Mutating a nanobody against a folate pathway enzyme

The target is 2-amino-4-hydroxy-6-hydroxymethyldihydropteridine diphosphokinase from Oceanospirillum, an enzyme of folate synthesis. The site lies mostly in its C-terminal portion, across helices, a strand and nearby loops.

Target sequence: MARVYLSLGSNIEAEKYILKGLDALYQAYGDLQLSPAVESEPVGFQGDNFINLMAVIETDLPLAELSRQLRQIEYDHGREEHVVKFSGRTLDIDIVMIDDLCGEHDGIRLPRRDLFEHGYMLYPTSLMEPDLVPPGQEKTARQLWQVFPHTEQQLWLRELFWQGRNISEVQE

Starting nanobody sequence: DVQLQASGGGSVQAGGSLRLSCVASQNINLFLSIGWYRQVPGSQRERVALIRFDSTEYAGSVEGRFTISRDNAKNSIYLQMNNLKPEDSAVYYCRADGLGEYWGQGTQVTVSS

Backbone model:
Amino acid sequence: MARVYLSLGSNIEAEKYILKGLDALYQAYGDLQLSPAVESEPVGFQGDNFINLMAVIETDLPLAELSRQLRQIEYDHGREEHVVKFSGRTLDIDIVMIDDLCGEHDGIRLPRRDLFEHGYMLYPTSLMEPDLVPPGQEKTARQLWQVFPHTEQQLWLRELFWQGRNISEVQE
Amino acid sequence: DVQLQASGGGSVQAGGSLRLSCVASQNINLFLSIGWYRQVPGSQRERVALIRFDSTEYAGSVEGRFTISRDNAKNSIYLQMNNLKPEDSAVYYCRADGLGEYWGQGTQVTVSS
Repeated sequence: MARVYLSLGSNIEAEKYILKGLDALYQAYGDLQLSPAVESEPVGFQGDNFINLMAVIETDLPLAELSRQLRQIEYDHGREEHVVKFSGRTLDIDIVMIDDLCGEHDGIRLPRRDLFEHGYMLYPTSLMEPDLVPPGQEKTARQLWQVFPHTEQQLWLRELFWQGRNISEVQE
Repeated sequence: DVQLQASGGGSVQAGGSLRLSCVASQNINLFLSIGWYRQVPGSQRERVALIRFDSTEYAGSVEGRFTISRDNAKNSIYLQMNNLKPEDSAVYYCRADGLGEYWGQGTQVTVSS
């Protein structure tokens, strides 16, 4: 069983499609480890806010087959038939990390570079696993966030209720 | 790295009011929760008021008299304390939870009869 870190994102009916994405992942792969959800304003265009979070699954699937299944989930939940075209997404599910894998595997770069370049991916990862050292890094996720350039007006935590619980809440 | 600066304590007669302030060094929208605690010497800190997203929670002993609020533009949270009683005398601390647990320096509130 490999641990696979997925990033979910949406800015078209974002809450609805994120929850549908979580349902689909749960049905396909079982229990999910989830980060808090984050929201951000679109940068450089007019549009609805983004909602993002990280999900961890465990699977024995080969990467190519997992990638195909995730693509099918995206297709089933947006199918590119919506009229808002710019950077809009009904549901985007990206593979970010698989165990300790580094480099290109089946055409997919691991870790995904976006993890280190965007607060909407790094911050929820750091909240979920602050002591994780991503493959190829010397710093923990917490430490990476501490030195991450701030654009703090663009990102905030938000509630998201899935299966009767607020996934953005941590136990006190 | 994250700093909280609490202020606004002082002495007041019973029935009076005080407003506590806490300024964060970073965007308070990235905290999972923010609140106020108080401590009397020899006792554990007790939670007084908490903001979690858009919800507020209060200790039963202060509900109806205290109001917690936030100003995101100033990275600040406040505790408006009305109808103060001698048993409200304590050192008040602001607390935020995020990647870690962060505490402000205490501010003394003293309510005399």

Residues are numbered sequentially along each chain, not by an antibody scheme. All structures and binding changes here are computed, not measured.

At the start, the binder's Asn29, Leu30 and Leu32 in CDR1 lie along the target strand from Leu155 to Leu157. Its Arg52 and Phe53 in CDR2 meet the target's C-terminal loop, and its Leu99 in CDR3 rests against the helices. Each step mutates the parent, meaning the best nanobody so far.

What does Asn27Ser/Leu30Thr/Leu99Phe do to the starting design? It is computed to be strongly unfavorable. The parent's Leu30 and Leu99 both lie against target Tyr123 and Trp145, while its Asn27 only grazes target Leu155. The variant has no reliable placement. Shrinking one leucine and enlarging the other may spoil a shared hydrophobic patch.

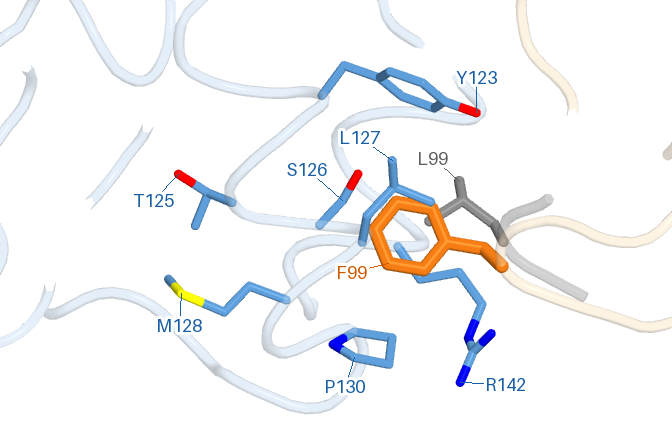
Leu99Phe is overlaid on the parent's pose near target Tyr123, Leu127 and Arg142, with the old side chain gray, the new one orange and target residues blue. Only one of the repeated predictions is pictured each time, with dashes for its possible hydrogen bonds; the text follows the consensus of the predictions, so the two can differ.

How does Leu30Met/Gly98Ile/Leu99Phe fare? This step is computed to be very unfavorable. The parent's Gly98 just brushes target Tyr123 and Leu127, which its Leu99 also touches. No dependable pose emerges, so crowding of the helices by two larger residues is only an inference.

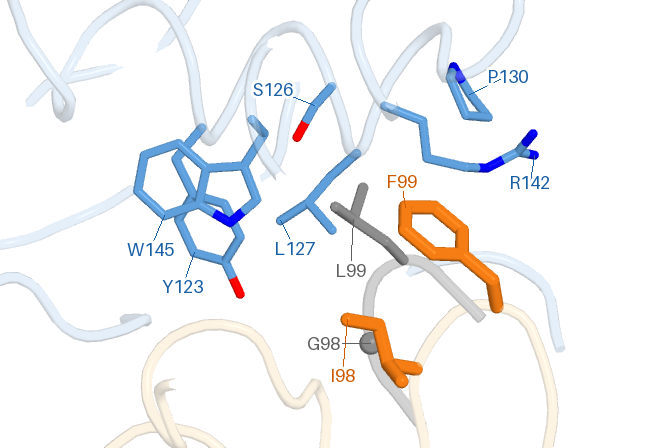
Leu99Phe and Gly98Ile appear with target Tyr123, Leu127 and Trp145.

What follows from Phe53Tyr/Gly98Ser? The pair is computed to be markedly unfavorable. The tyrosine keeps phenylalanine's packing against target Leu157, Arg158, Glu159 and Ser168, and adds a hydrogen bond to the Ser168 backbone. The serine, like glycine, hardly meets the helices. These contacts do not explain the loss.

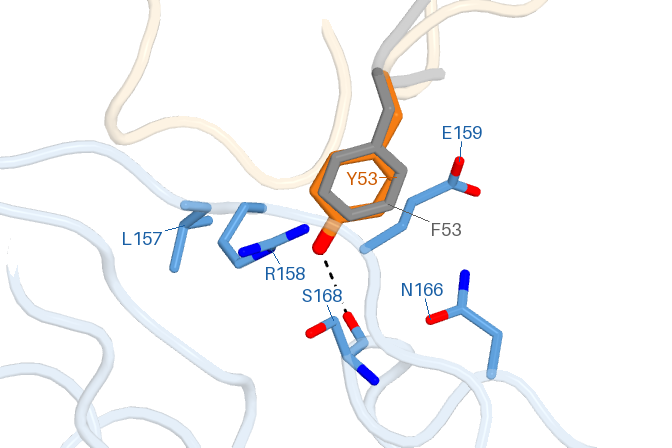
Phe53Tyr is shown with target Leu157, Arg158, Glu159 and Ser168.

What is the effect of Gln26Glu/Leu99His? It is computed to be highly unfavorable. The parent's Gln26 has no steady partner, but its Leu99 nestles among target Tyr123, Ser126, Leu127, Arg142 and Trp145. A polar ring may suit that pocket poorly, though the variant cannot be placed with confidence.

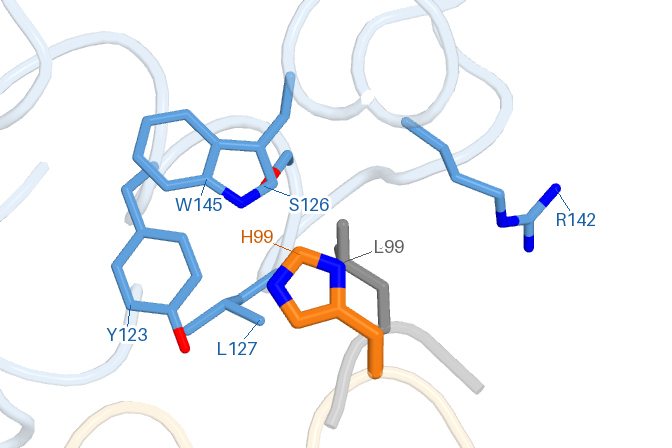
Leu99His is drawn with target Tyr123, Arg142 and Trp145.

How does Asn29Met/Leu30Met/Phe53Tyr compare with the parent? It is computed to be unfavorable by a wide margin. The parent's Asn29 leans on target Trp156 and pairs backbones with target Leu157, while its Leu30 hydrogen-bonds through the backbone to target Tyr123. Flexible methionines might unsettle this arrangement, but the new pose is too uncertain to tell.

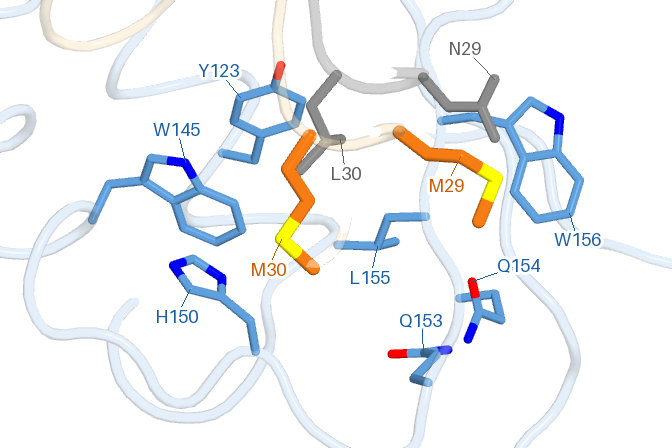
Leu30Met and Asn29Met appear beside target Tyr123, Leu155 and Trp156.

What about Asn29Tyr/Leu32Met/Gly100Thr? The combination is computed to be strongly unfavorable. It alters the residue beside target Trp156, a leucine lying against target Leu157 and Val170, and a glycine with no lasting contact. Without a trustworthy pose, no single mutation can be blamed.

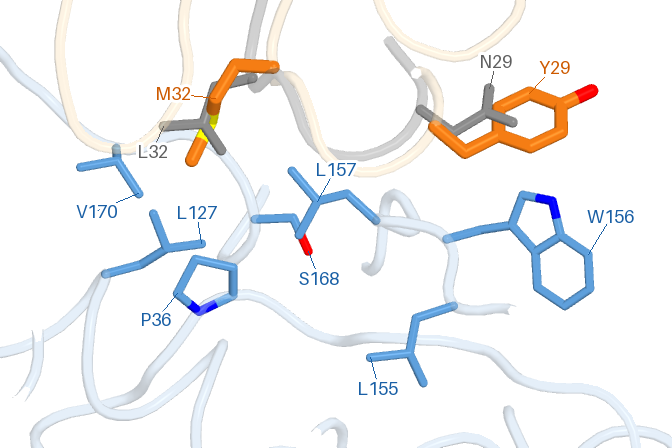
Leu32Met and Asn29Tyr are shown with target Trp156, Leu157 and Val170.

What happens with Asn29Gln/Asp97Arg? This step is computed to be favorable and becomes the parent. The glutamine preserves asparagine's strand contacts. In CDR3, where the aspartate had no steady partner, the arginine lies against target Val170 and hydrogen-bonds to the backbone of target Gln171. Binder Arg95 also gains a salt bridge to target Glu172. Trading negative charge for positive plausibly suits this acidic tail, although neither mutation is tested alone.

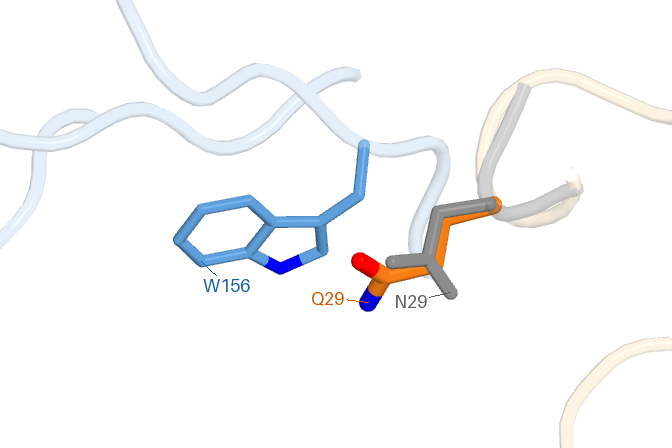
Asn29Gln is drawn beside target Trp156.

How does this parent respond to Arg52His/Gly98Ala? The change is computed to be very unfavorable. Binder Arg52 forms salt bridges with target Glu169 and Glu172, whereas the shorter, mostly neutral histidine only rests against Glu169. The alanine skims the helices as glycine does, so lost charge pairing seems the likelier cause.

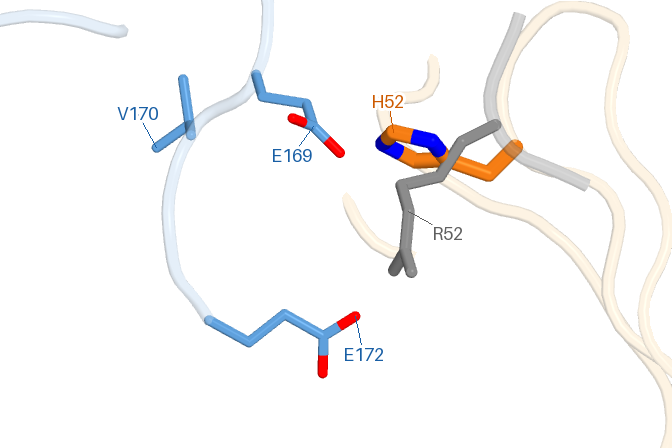
Arg52His appears with target Glu169, Val170 and Glu172.

Where does Leu30Arg/Leu99Ile lead? It is computed to be heavily unfavorable. The arginine gives up leucine's contacts with target Tyr123 and Leu155 and pairs with target Glu41. The pose shifts, and the isoleucine leaves target Ser126, Leu127 and Arg142 for the strand. Binder Gln26 gains a hydrogen bond to target Gln153, but binder Asn27 and Gln29 lose theirs to the strand. A charge at this hydrophobic position may pull CDR1 out of register.

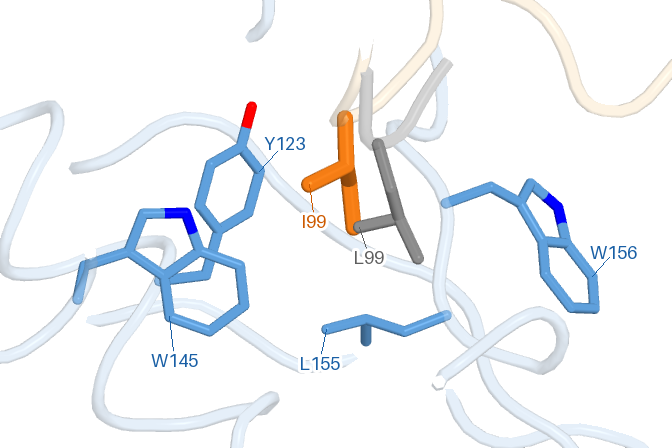
Leu99Ile is shown near target Tyr123, Trp145, Leu155 and Trp156, with the old binder overlaid on the new pose.

What comes of Asn27Gly/Arg52Asn? The pair is computed to be sharply unfavorable. The glycine drops a hydrogen bond to the backbone of target Leu155, though binder Gln29 picks one up. Binder Asn52 scarcely reaches target Glu169, and arginine's salt bridges vanish, again suggesting that this position needs length and charge.

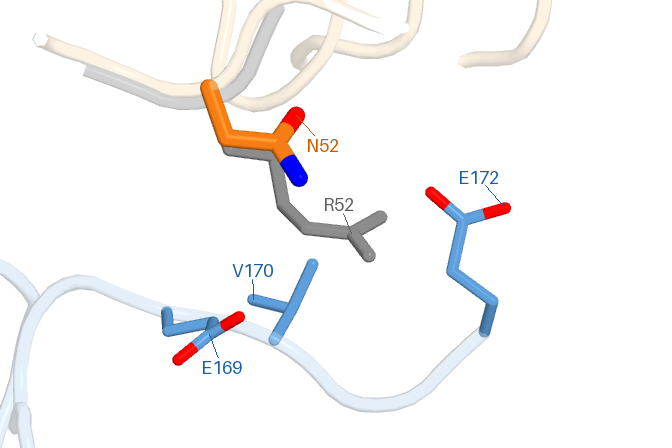
Arg52Asn is drawn with target Glu169, Val170 and Glu172.

How does Gln29Arg/Ser55Arg turn out? It is computed to be favorable, and both mutations are carried forward. Binder Arg29 keeps the same contacts with target Trp156 and Leu157. In CDR2, a serine with no stable contact gives way to an arginine that forms salt bridges with target Glu159 and Glu169. These probably help, though the step does not separate the two mutations.

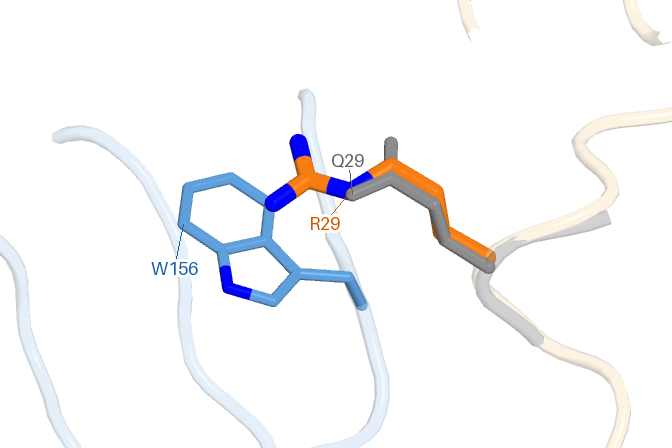
Gln29Arg appears beside target Trp156.

What does Arg97Tyr/Leu99Ile change? It is computed to be about neutral, so the parent stays. The tyrosine exchanges arginine's hydrogen bond, here to the backbone of target Val170, for packing against target Glu172. The isoleucine reproduces leucine's contacts, which suggests that the earlier shift in pose owes more to Leu30Arg.

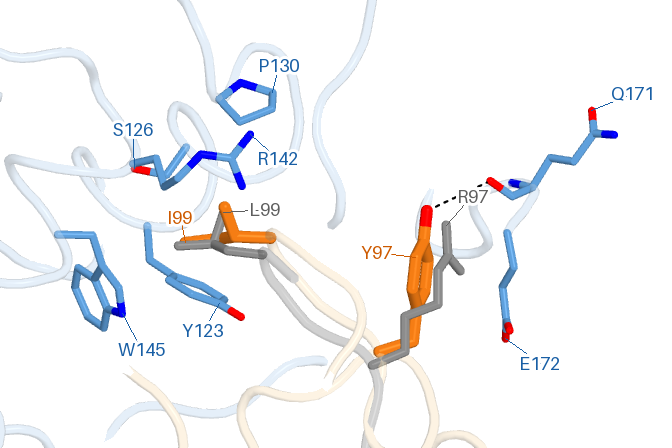
Leu99Ile and Arg97Tyr are shown with target Tyr123, Arg142, Trp145 and Glu172.

What results from Arg29Val/Arg55His/Gly98Val? This step is computed to be strongly unfavorable. It removes the arginines that meet target Trp156 and target Glu159 and Glu169, and adds bulk beside the helices. Any of these could matter, and the variant's placement is unresolved.

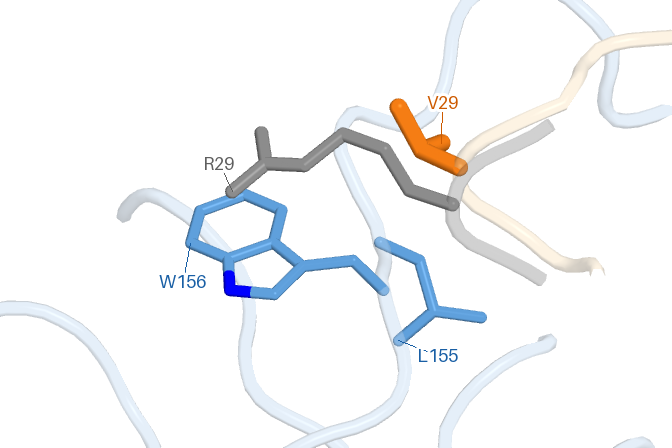
Arg29Val is drawn with target Leu155 and Trp156.

How does Leu99Ile/Gly100Asp/Glu101Ile fare? The trio is computed to be favorable and gives the new parent. Binder Ile99 stays in the pocket, although it loses contact with target Leu127 and a backbone hydrogen bond to target Arg142. Unlike the glycine, the aspartate lies against that arginine and forms a salt bridge with it, a plausible source of the gain. Binder position 101 has no steady contact before or after. Elsewhere, binder Leu32, Leu50 and Arg97 gain packing against target Pro36, Glu172 and Val170, respectively.

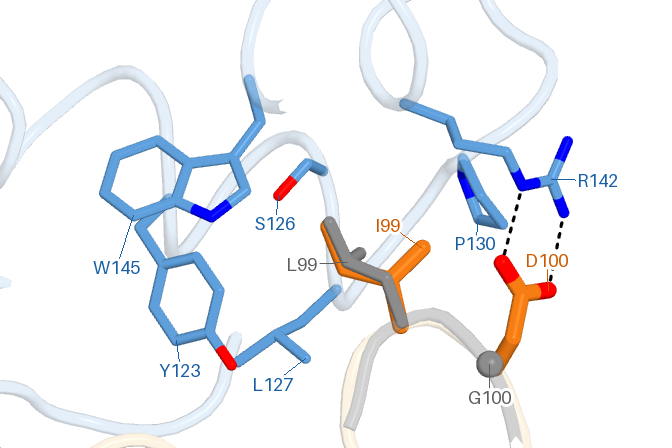
Leu99Ile and Gly100Asp appear with target Tyr123, Ser126, Arg142 and Trp145.

What is the effect of Phe31Asp/Ile99Tyr? It is computed to be very unfavorable. Binder position 31 only grazes target Leu157 either way. The tyrosine still touches target Arg142 and hydrogen-bonds to target Gln146, but abandons target Tyr123, Ser126 and Trp145, as if too large for the pocket. Binder Leu30 and Asp100 also lose packing against target Trp156 and Arg142, respectively.

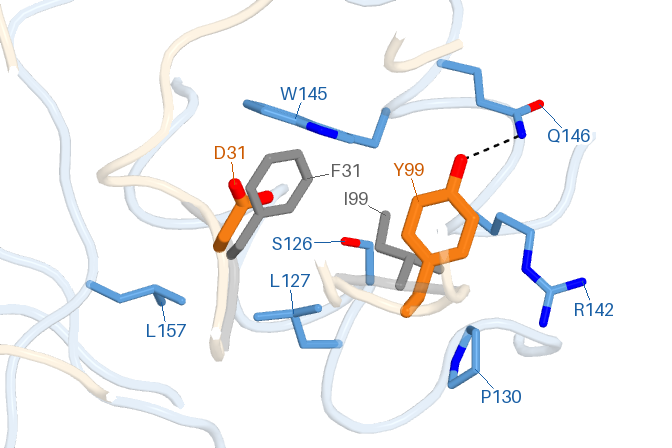
Ile99Tyr and Phe31Asp are shown with target Arg142, Trp145, Gln146 and Leu157.

What happens with Arg52Lys/Phe53Lys? The pair is computed to be markedly unfavorable. Binder Lys52 still touches target Glu172 but lacks arginine's salt bridge to target Glu169. Binder Lys53 loses the ring's contact with target Ser168, and binder Leu30 slips off target Trp156. Positive charge alone appears insufficient here.

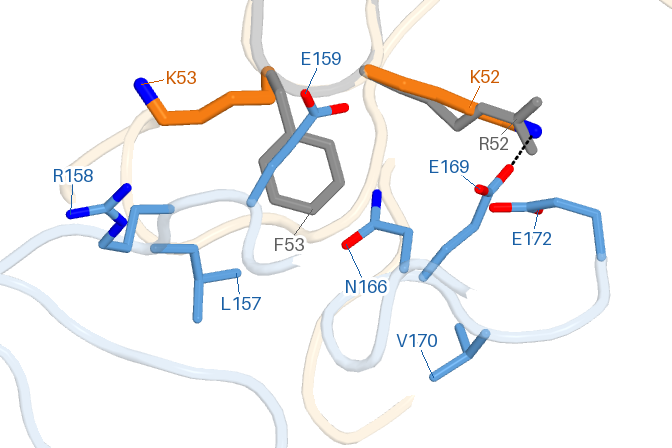
Phe53Lys and Arg52Lys are drawn with target Leu157, Glu159, Glu169 and Glu172.

The best design carries Asn29Arg/Ser55Arg/Asp97Arg/Leu99Ile/Gly100Asp/Glu101Ile. Relative to the start, this set is computed to be strongly favorable, and the interface is predicted with confidence.

Final sequence: DVQLQASGGGSVQAGGSLRLSCVASQNIRLFLSIGWYRQVPGSQRERVALIRFDRTEYAGSVEGRFTISRDNAKNSIYLQMNNLKPEDSAVYYCRARGIDIYWGQGTQVTVSS

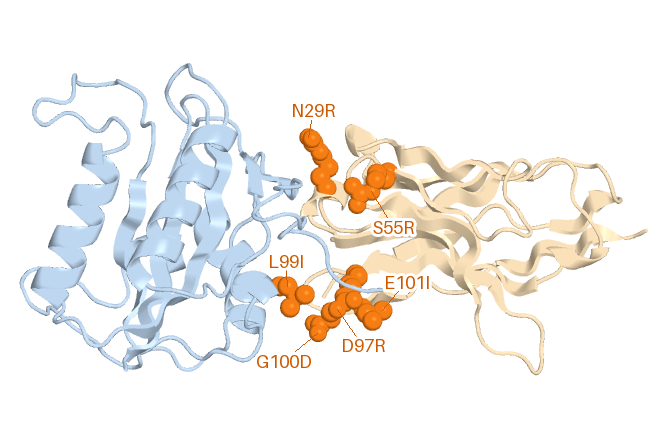
The whole final complex has the target in pale blue, the binder in pale orange and the side chains that differ from the start as orange spheres.

The predictions favor a binder with a hydrophobic center: Leu30 against target Tyr123 and the strand, Leu32 and Phe53 around target Leu157, and leucine or isoleucine at position 99 against the helices. Binder position 29 holds the strand through its backbone, whether as asparagine, glutamine or arginine. Around this center they favor complementary charges, with binder arginines at 52, 55, 95 and 97 along the target loop bearing Glu159, Glu169 and Glu172, and binder Asp100 opposite target Arg142.

They disfavor rings at binder position 99, side chains added at Gly98, and the replacements tried for Leu30, Arg52 and Phe53. Each of these warnings rests on mutations made in combination, so the individual costs remain uncertain.